# Nanobody substitutions against UPF0235 protein CLIBASIA_00580

Target, UPF0235 protein CLIBASIA_00580 from Liberibacter asiaticus: MCNVIVRLIPNAKKSGIASLEIPKDTSDTIHMKIKVTATPQKGKANKAMLAMLAKKLALSKSSLRMLSKQSSPLKIIYIDKDCKEITELLQNNDSLTL

Starting nanobody, numbered sequentially rather than by an antibody scheme: QVQLQESGGGLVQAGGSLRLSCAASGRSFRVPIMGWYRQAPGKERELVATIISKSYLIYADSVRGRFTIARDNAKNTVYLQMNSLNPEDTAVYYCNAIVIAISTLDPYDYWGQGTQVTVSS

The two are predicted to dock like this:
Amino acid sequence: MCNVIVRLIPNAKKSGIASLEIPKDTSDTIHMKIKVTATPQKGKANKAMLAMLAKKLALSKSSLRMLSKQSSPLKIIYIDKDCKEITELLQNNDSLTL
Amino acid sequence: QVQLQESGGGLVQAGGSLRLSCAASGRSFRVPIMGWYRQAPGKERELVATIISKSYLIYADSVRGRFTIARDNAKNTVYLQMNSLNPEDTAVYYCNAIVIAISTLDPYDYWGQGTQVTVSS
């Protein structure tokens, strides 16, 4: 299981995972910066983030759960996969967008 | 379901220390996030500290450097070490957990009943 901490950047020109960081002393958390083209209003950016992340991981949207409040600046996504599996999928497939 | 059991509150002099504990018990759940909130008389409940992982801890500005949150994942138990207490820390302290039901992955918020912390001047 993995808690994904996201800095979400709405209104971007292109959607993607802009950065991925793995804390040295933990196996249950990863940090991402995610860009989406959607606006921040009415949860549109959150929905776009979840959809893009699910697609890149080849997971159903229902296997991702946002644990933070919709309006929270801190985005915490629960994924029912080990953090190591998630990072290996993203790094090995050149899924990062800079 | 899930139950949160708090302990460790009490009366202490200013400058003193207390350690709060909260254990989550139940079946068929995961607890990705645990934390502590507090409510002083006449005030809204406020965040004190949240632990998401060993390396990702969130503290309210008013407690940073004085309070330390820690967790024993094997026991689903969260701790709050409170040092250099002052009278403004007087409140009811509530344990909070975000719980995931294994079968549905639905998240739920659970709250303890609260433990009183009183700091005398």
């Amino acid at each position: 299981m993995c808690n994904v901490i996201v800095r979400l950047i709405p209104n971007a020109k292109k959607s993607g995972i802009a950065s991925l960081e793995i804390p040295k002393d933990t196996s249950d958390t990863i940090h991402m910066k995610i860009k989406v083209t959607a606006t921040p209003q009415k949860g549109k950016a959150n929905k776009a983030m979840l959809a893009m992340l699910a697609k890149k991981l080849a997971l159903s949207k229902s296997s991702l759960r946002m644990l933070s409040k919709q309006s929270s600046p801190l985005k915490i996504i629960y994924i029912d996969k080990d953090c190591k599996e998630i990072t290996e999928l993203l790094q090995n497939n050149d899924s990062l967008t800079l | 379901q899930v139950q949160l059991q708090e302990s460790g509150g009490g009366l202490v002099q200013a400058g003193g220390s207390l350690r709060l504990s909260c254990a989550a018990s139940g079946r068929s759940f995961r607890v990705p996030i645990m934390g502590w909130y507090r409510q002083a008389p006449g005030k809204e409940r406020e965040l004190v500290a949240t632990i998401i992982s060993k390396s990702y801890l969130i503290y309210a500005d008013s407690v940073r450097g004085r309070f330390t949150i820690a967790r024993d994942n094997a026991k689903n138990t969260v701790y709050l070490q409170m040092n250099s207490l002052n009278p403004e820390d007087t409140a009811v302290y509530y344990c909070n957990a975000i719980v995931i039901a294994i079968s549905t992955l639905d998240p739920y918020d659970y709250w303890g009943q609260g433990t009183q912390v009183t700091v005398s001047s």

All structures and binding changes here are computed predictions, not measurements.

## CDR1 and the CDR3 contact with target R65

The R30K/I33F/L105V mutant is predicted to be a worse binder than its parent, the starting design. In the parent, binder R30 forms a salt bridge with target D80, I33 rests against target L67 and I76, and L105 meets target D80 while hydrogen-bonding through its backbone to target R65. The mutant has no reliable placement, so the loss cannot be traced to one substitution.

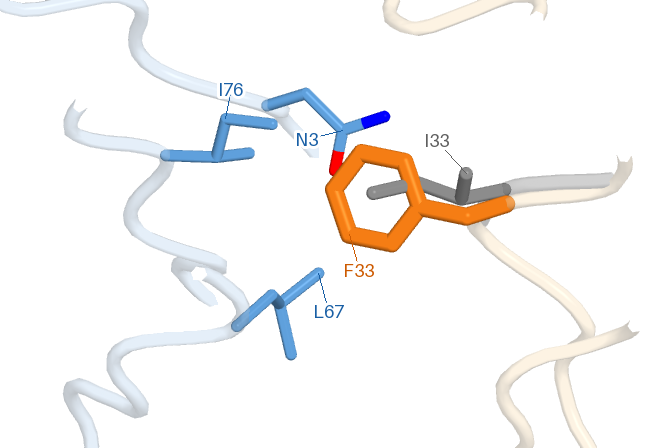
I33F laid onto the parent's pose near target N3, L67 and I76, with the old side chain gray, the new one orange and target residues blue. Throughout, dashed lines are the polar contacts of just the one model drawn; some don't hold up in repeat predictions, and the text doesn't count them.

The I33V/L105F mutant should bind more tightly than the parent. V33 only grazes target L67, but F105 keeps the backbone hydrogen bond and spreads across target M1, S63, L64, R65, Y78, I79 and D80. The broad aromatic ring probably covers surface that leucine leaves open, although its effect is not separated from that of I33V. This mutant becomes the parent.

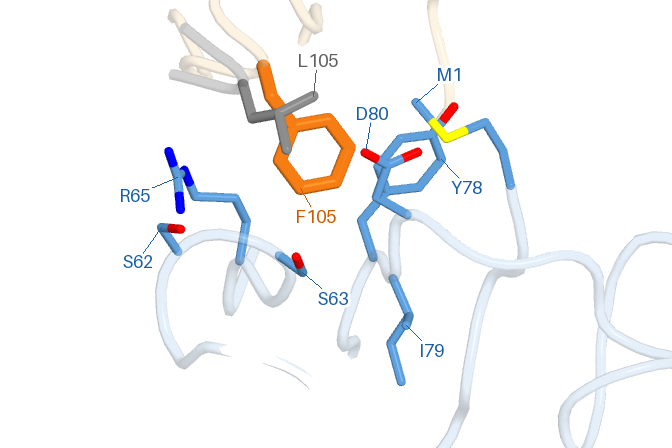
L105F with target M1, S63, R65, Y78, I79 and D80.

## Nonpolar contacts of CDR2 and CDR3

Y56M/F105T is predicted to reduce target engagement sharply. It removes both the CDR2 ring that lies on target I5, H31 and L74 and the newly acquired CDR3 ring, and no dependable pose results. Flexible methionine and small threonine may be poor replacements for these flat surfaces.

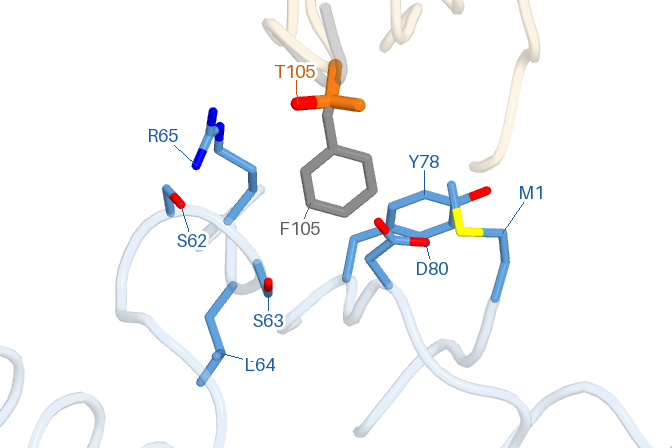
F105T laid onto the parent's pose near target M1, R65, Y78 and D80.

With S55N/I100H, binding is expected to fall steeply. In the parent, CDR2 residue S55 brushes target D25 and T26, and CDR3 residue I100 leans on target Y78. The mutant cannot be placed with confidence. A polar imidazole may suit the tyrosine contact less well than an aliphatic group, but the larger asparagine could also contribute.

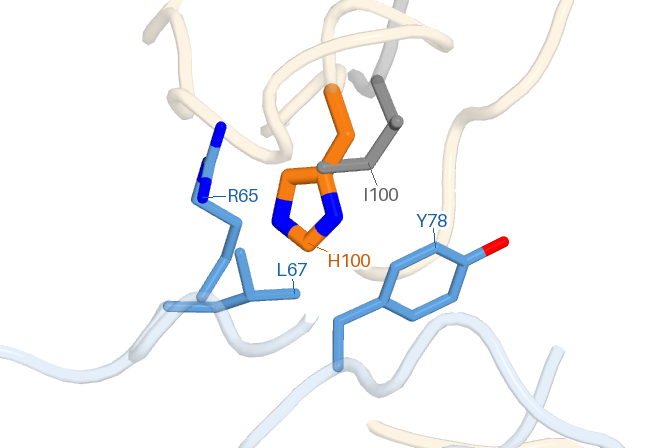
I100H laid onto the parent's pose near target R65, L67 and Y78.

In the Y56V/P107Y mutant, predicted recognition of the target is poorer than in the parent. V56 holds none of the tyrosine's contacts, although neighboring binder L57 now reaches target L74 and I76. Y107 keeps proline's contact with target R65 and adds L67, but the salt bridge from binder D106 to R65 disappears. The new contacts apparently do not make up for those lost.

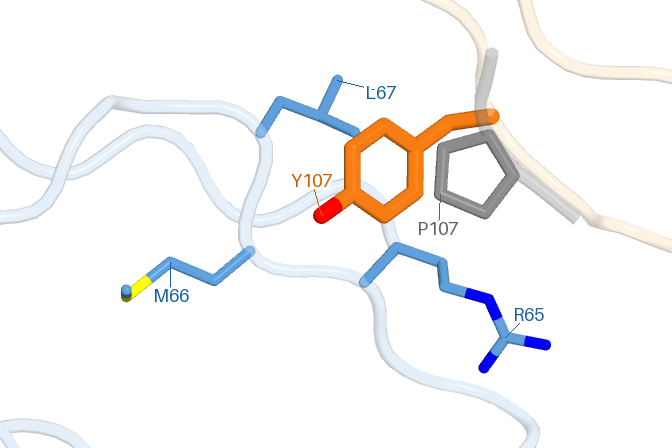
P107Y with target R65, M66 and L67.

The F105L/P107E mutant is modelled as a far worse binder than the parent, with no trustworthy pose. Glutamate might seem a natural partner for target R65, but it replaces a proline that lies against that residue and may stiffen CDR3. The return to leucine at 105 also gives up the wide aromatic contact.

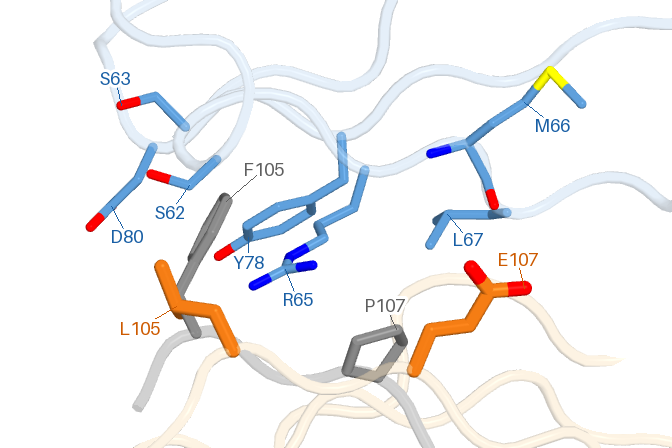
F105L/P107E with target S63, R65, L67, Y78 and D80.

The I52L/I98F mutant should bind much more weakly than the parent. Binder I52 sits on target strand residues N3, I5 and I76, and binder I98 on target L67. Both replacements are hydrophobic, yet the mutant finds no convincing position, suggesting that shape matters at one or both sites.

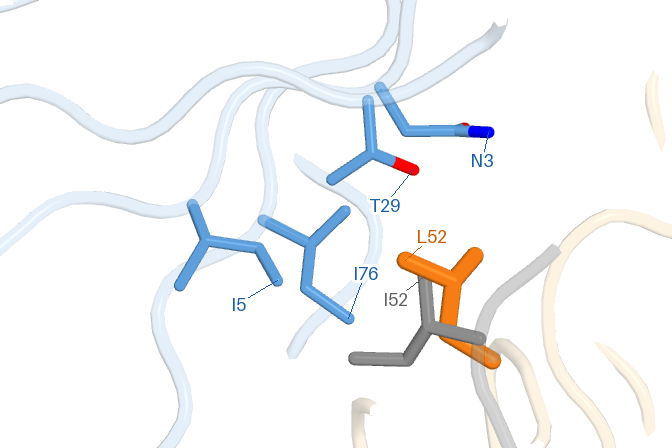
I52L with target N3, I5, T29 and I76.

I52Y/F105L is also predicted to reduce engagement greatly, leaving the pose uncertain. Tyrosine may be too bulky for the spot beside target N3, I5 and I76. Leucine at 105 permits a pose in the starting design, so the change at 52 is suspect, though the loss of F105 probably adds to the cost.

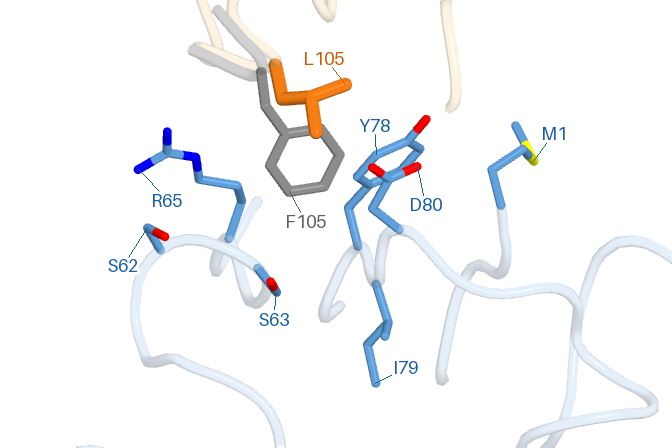
F105L with target M1, S63, R65, Y78 and D80.

## Charged and polar positions around the aromatic contacts

If S53K/D109E is introduced, binding is expected to go down. Binder S53 in CDR2 hydrogen-bonds to target D28, whereas K53 merely lies against it, forming no salt bridge despite the opposite charge. CDR3 position 109 makes no lasting contact as either acid, so the lost hydrogen bond is the more visible explanation.

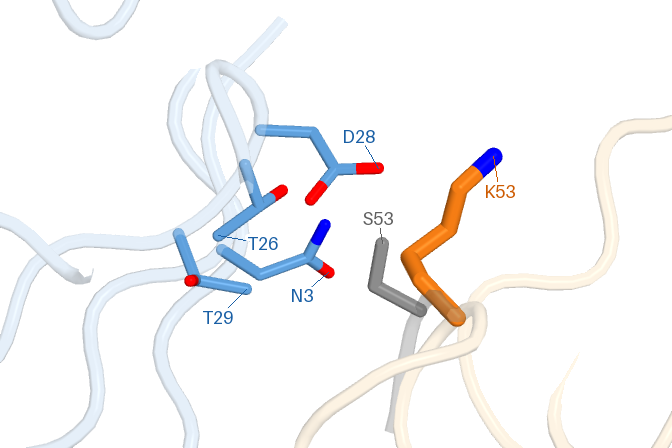
S53K with target N3, T26, D28 and T29.

In the V33R/F105E mutant, modelled recognition is far poorer than in the parent, and no reliable complex emerges. Arginine brings a charge to a position beside nonpolar target L67. Glutamate replaces the ring at 105, where target D80 might repel it even though R65 is also close.

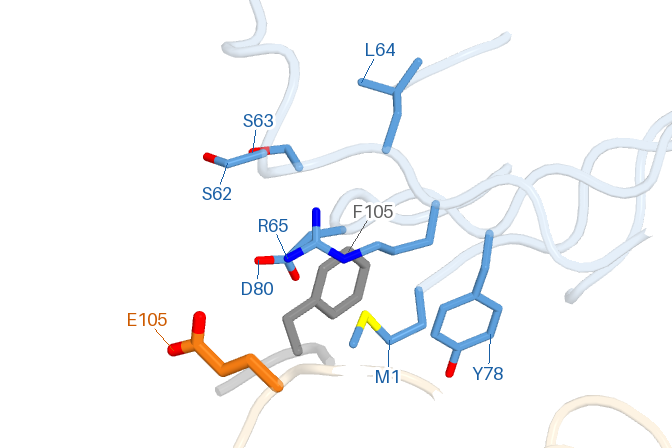
F105E laid onto the parent's pose near target M1, R65, Y78 and D80.

The Y56F/D109I mutant is predicted to be a worse binder than the parent, and it docks differently. F56 retains target H31 but trades I5 and L74 for R7 and K33, while I109 gains a contact with target L67. Either the missing hydroxyl or the new hydrophobic side chain could drive the shift.

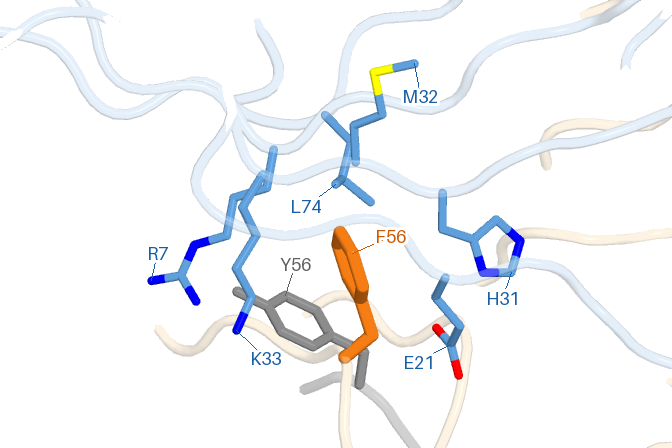
Y56F with target R7, H31, K33 and L74, with the parent laid onto the new pose.

The K54P/F105G mutant should bind far less tightly than the parent and has no well-defined pose. Binder K54 only skims target D28, but proline could distort CDR2. Glycine at 105 removes the whole side chain that covers target M1, Y78 and their neighbors, and may loosen CDR3.

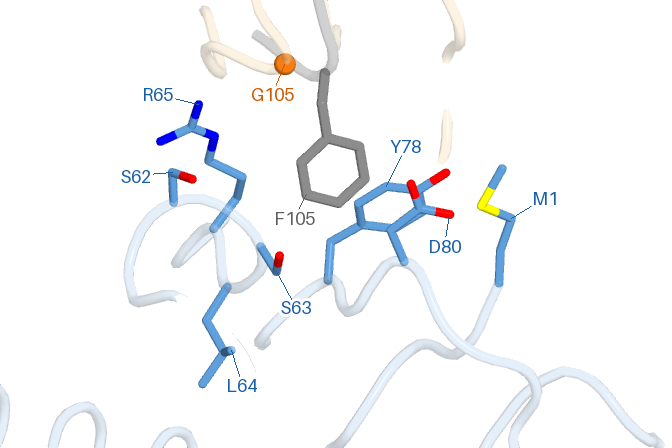
F105G with target M1, L64, R65, Y78 and D80.

## The surface around target L67 and Y78

V33K/I100S is predicted to reduce engagement severely. Lysine puts a charge where binder V33 lightly meets target L67, and serine removes most of the nonpolar surface that binder I100 offers target Y78. The mutant cannot be docked reliably, consistent with this patch preferring hydrocarbon side chains.

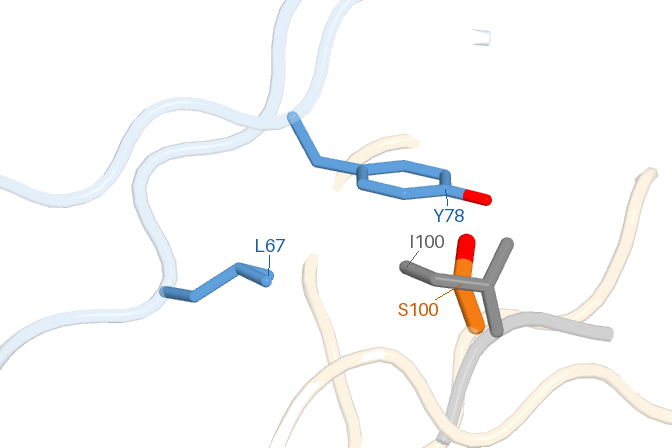
I100S laid onto the parent's pose near target L67 and Y78.

With I100V/D106E, binding is expected to go up. V100 preserves the contact with target Y78, E106 preserves the salt bridge to target R65, and binder P107 now also reaches target L67. The shorter branched residue and longer acid may together let CDR3 settle more closely. Both are carried forward in the new parent.

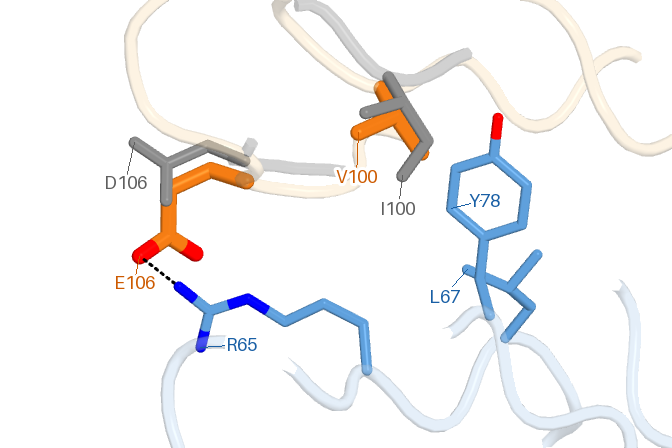
I100V/D106E with target R65, L67 and Y78.

In the R30H/V33L/S53D mutant, predicted recognition is about equal to that of the parent, which is retained. H30 keeps the contact with target M1 and adds Y78, L33 only grazes target I76, and binder P107 loses target L67. D53 hydrogen-bonds to target T26 instead of D28, while lying close to the like charge of D28. Gains and losses may cancel.

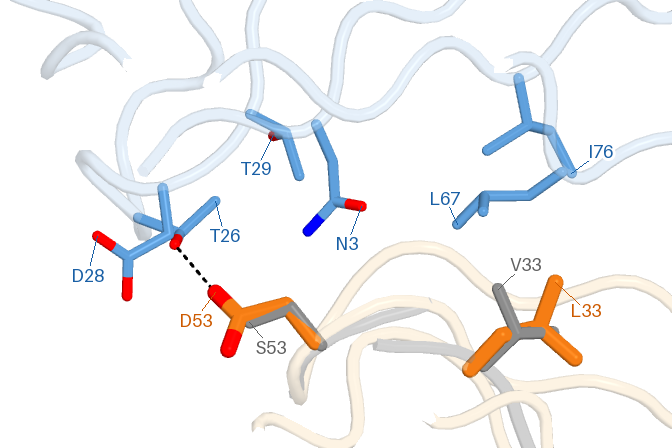
S53D and V33L with target T26, D28, L67 and I76.

The R30K/I98G/E106N mutant is modelled as a much worse binder than the parent. Contacts from binder position 30 to target M1 and from 98 to target L67 become marginal, and neutral N106 cannot form the salt bridge to target R65. Binder V33 and V100 close onto L67 as P107 leaves it, and framework Y37 meets target K69, but this rearrangement apparently does not compensate.

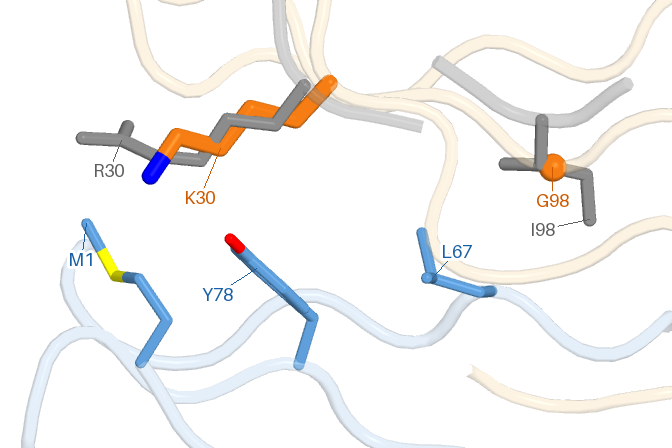
R30K and I98G with target M1, L67 and Y78.

## CDR2 and its neighboring contacts

The I52V/L57A/I58E mutant should bind more tightly than the parent. V52 keeps isoleucine's contacts with target N3, I5 and I76, position 57 has no persistent contact before or after, and E58 has only a faint remnant of the contact between I58 and target L74. These contacts do not explain the gain. All three substitutions pass into the new parent.

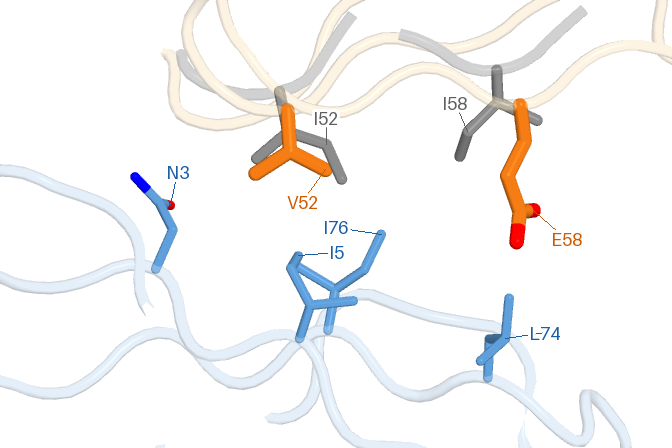
I52V and I58E with target N3, I5, L74 and I76.

S55G/I98L is predicted to reduce engagement sharply, and no credible pose remains. In the parent, binder S55 lies against target T26 and I98 against target L67. Glycine removes the first side chain and may make CDR2 more flexible, while leucine moves the branch point of the second. Either could be responsible.

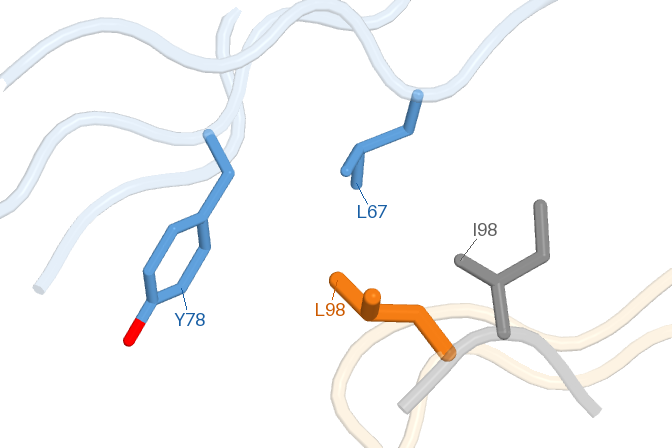
I98L with target L67 and Y78.

## The complete interface

The best design carries I33V/I52V/L57A/I58E/I100V/L105F/D106E. It is predicted to bind far better than the starting nanobody, with moderate confidence in the modelled interface.

Final sequence: QVQLQESGGGLVQAGGSLRLSCAASGRSFRVPVMGWYRQAPGKERELVATIVSKSYAEYADSVRGRFTIARDNAKNTVYLQMNSLNPEDTAVYYCNAIVVAISTFEPYDYWGQGTQVTVSS

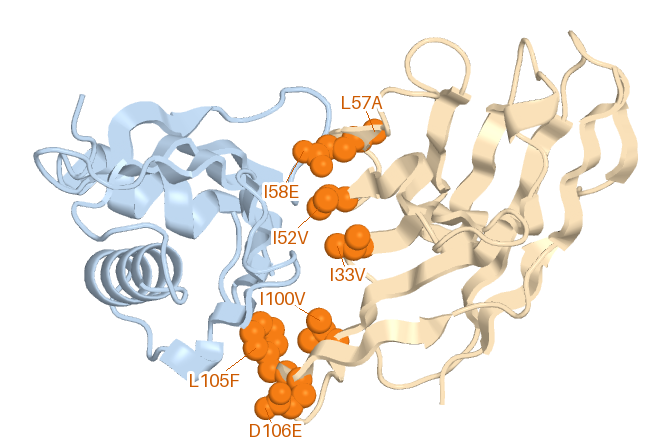
The final complex, with the target pale blue, the binder pale orange and side chains that differ from the start as orange spheres.

Because substitutions are always tested in combination, preferences at single positions are inferences. The predictions favor an aromatic ring at binder 105, spanning the target surface around M1, R65, Y78 and D80, with a backbone hydrogen bond to R65. Beside it, they favor an acid at 106 to pair with target R65 and proline at 107. In CDR2, they favor tyrosine at 56 against target I5, H31 and L74, and a small hydrogen-bonding residue at 53 near target D28.

Between these sites, the models prefer compact, β-branched hydrophobic side chains: valine at binder 52 on target N3, I5 and I76, valine at 33 and isoleucine at 98 on target L67, and valine at 100 on target Y78. Leucine at 33 and histidine at 30 appear tolerable in the combination tested, and binder 57 and 58 need not be large and hydrophobic.

The predictions disfavor replacing F105 with smaller or charged residues, or exchanging Y56 or I98 even for close relatives. They also argue against aromatic or charged residues at 33, leucine or tyrosine at 52, polar residues at 100, and adding a charge simply because the target has an opposite one nearby.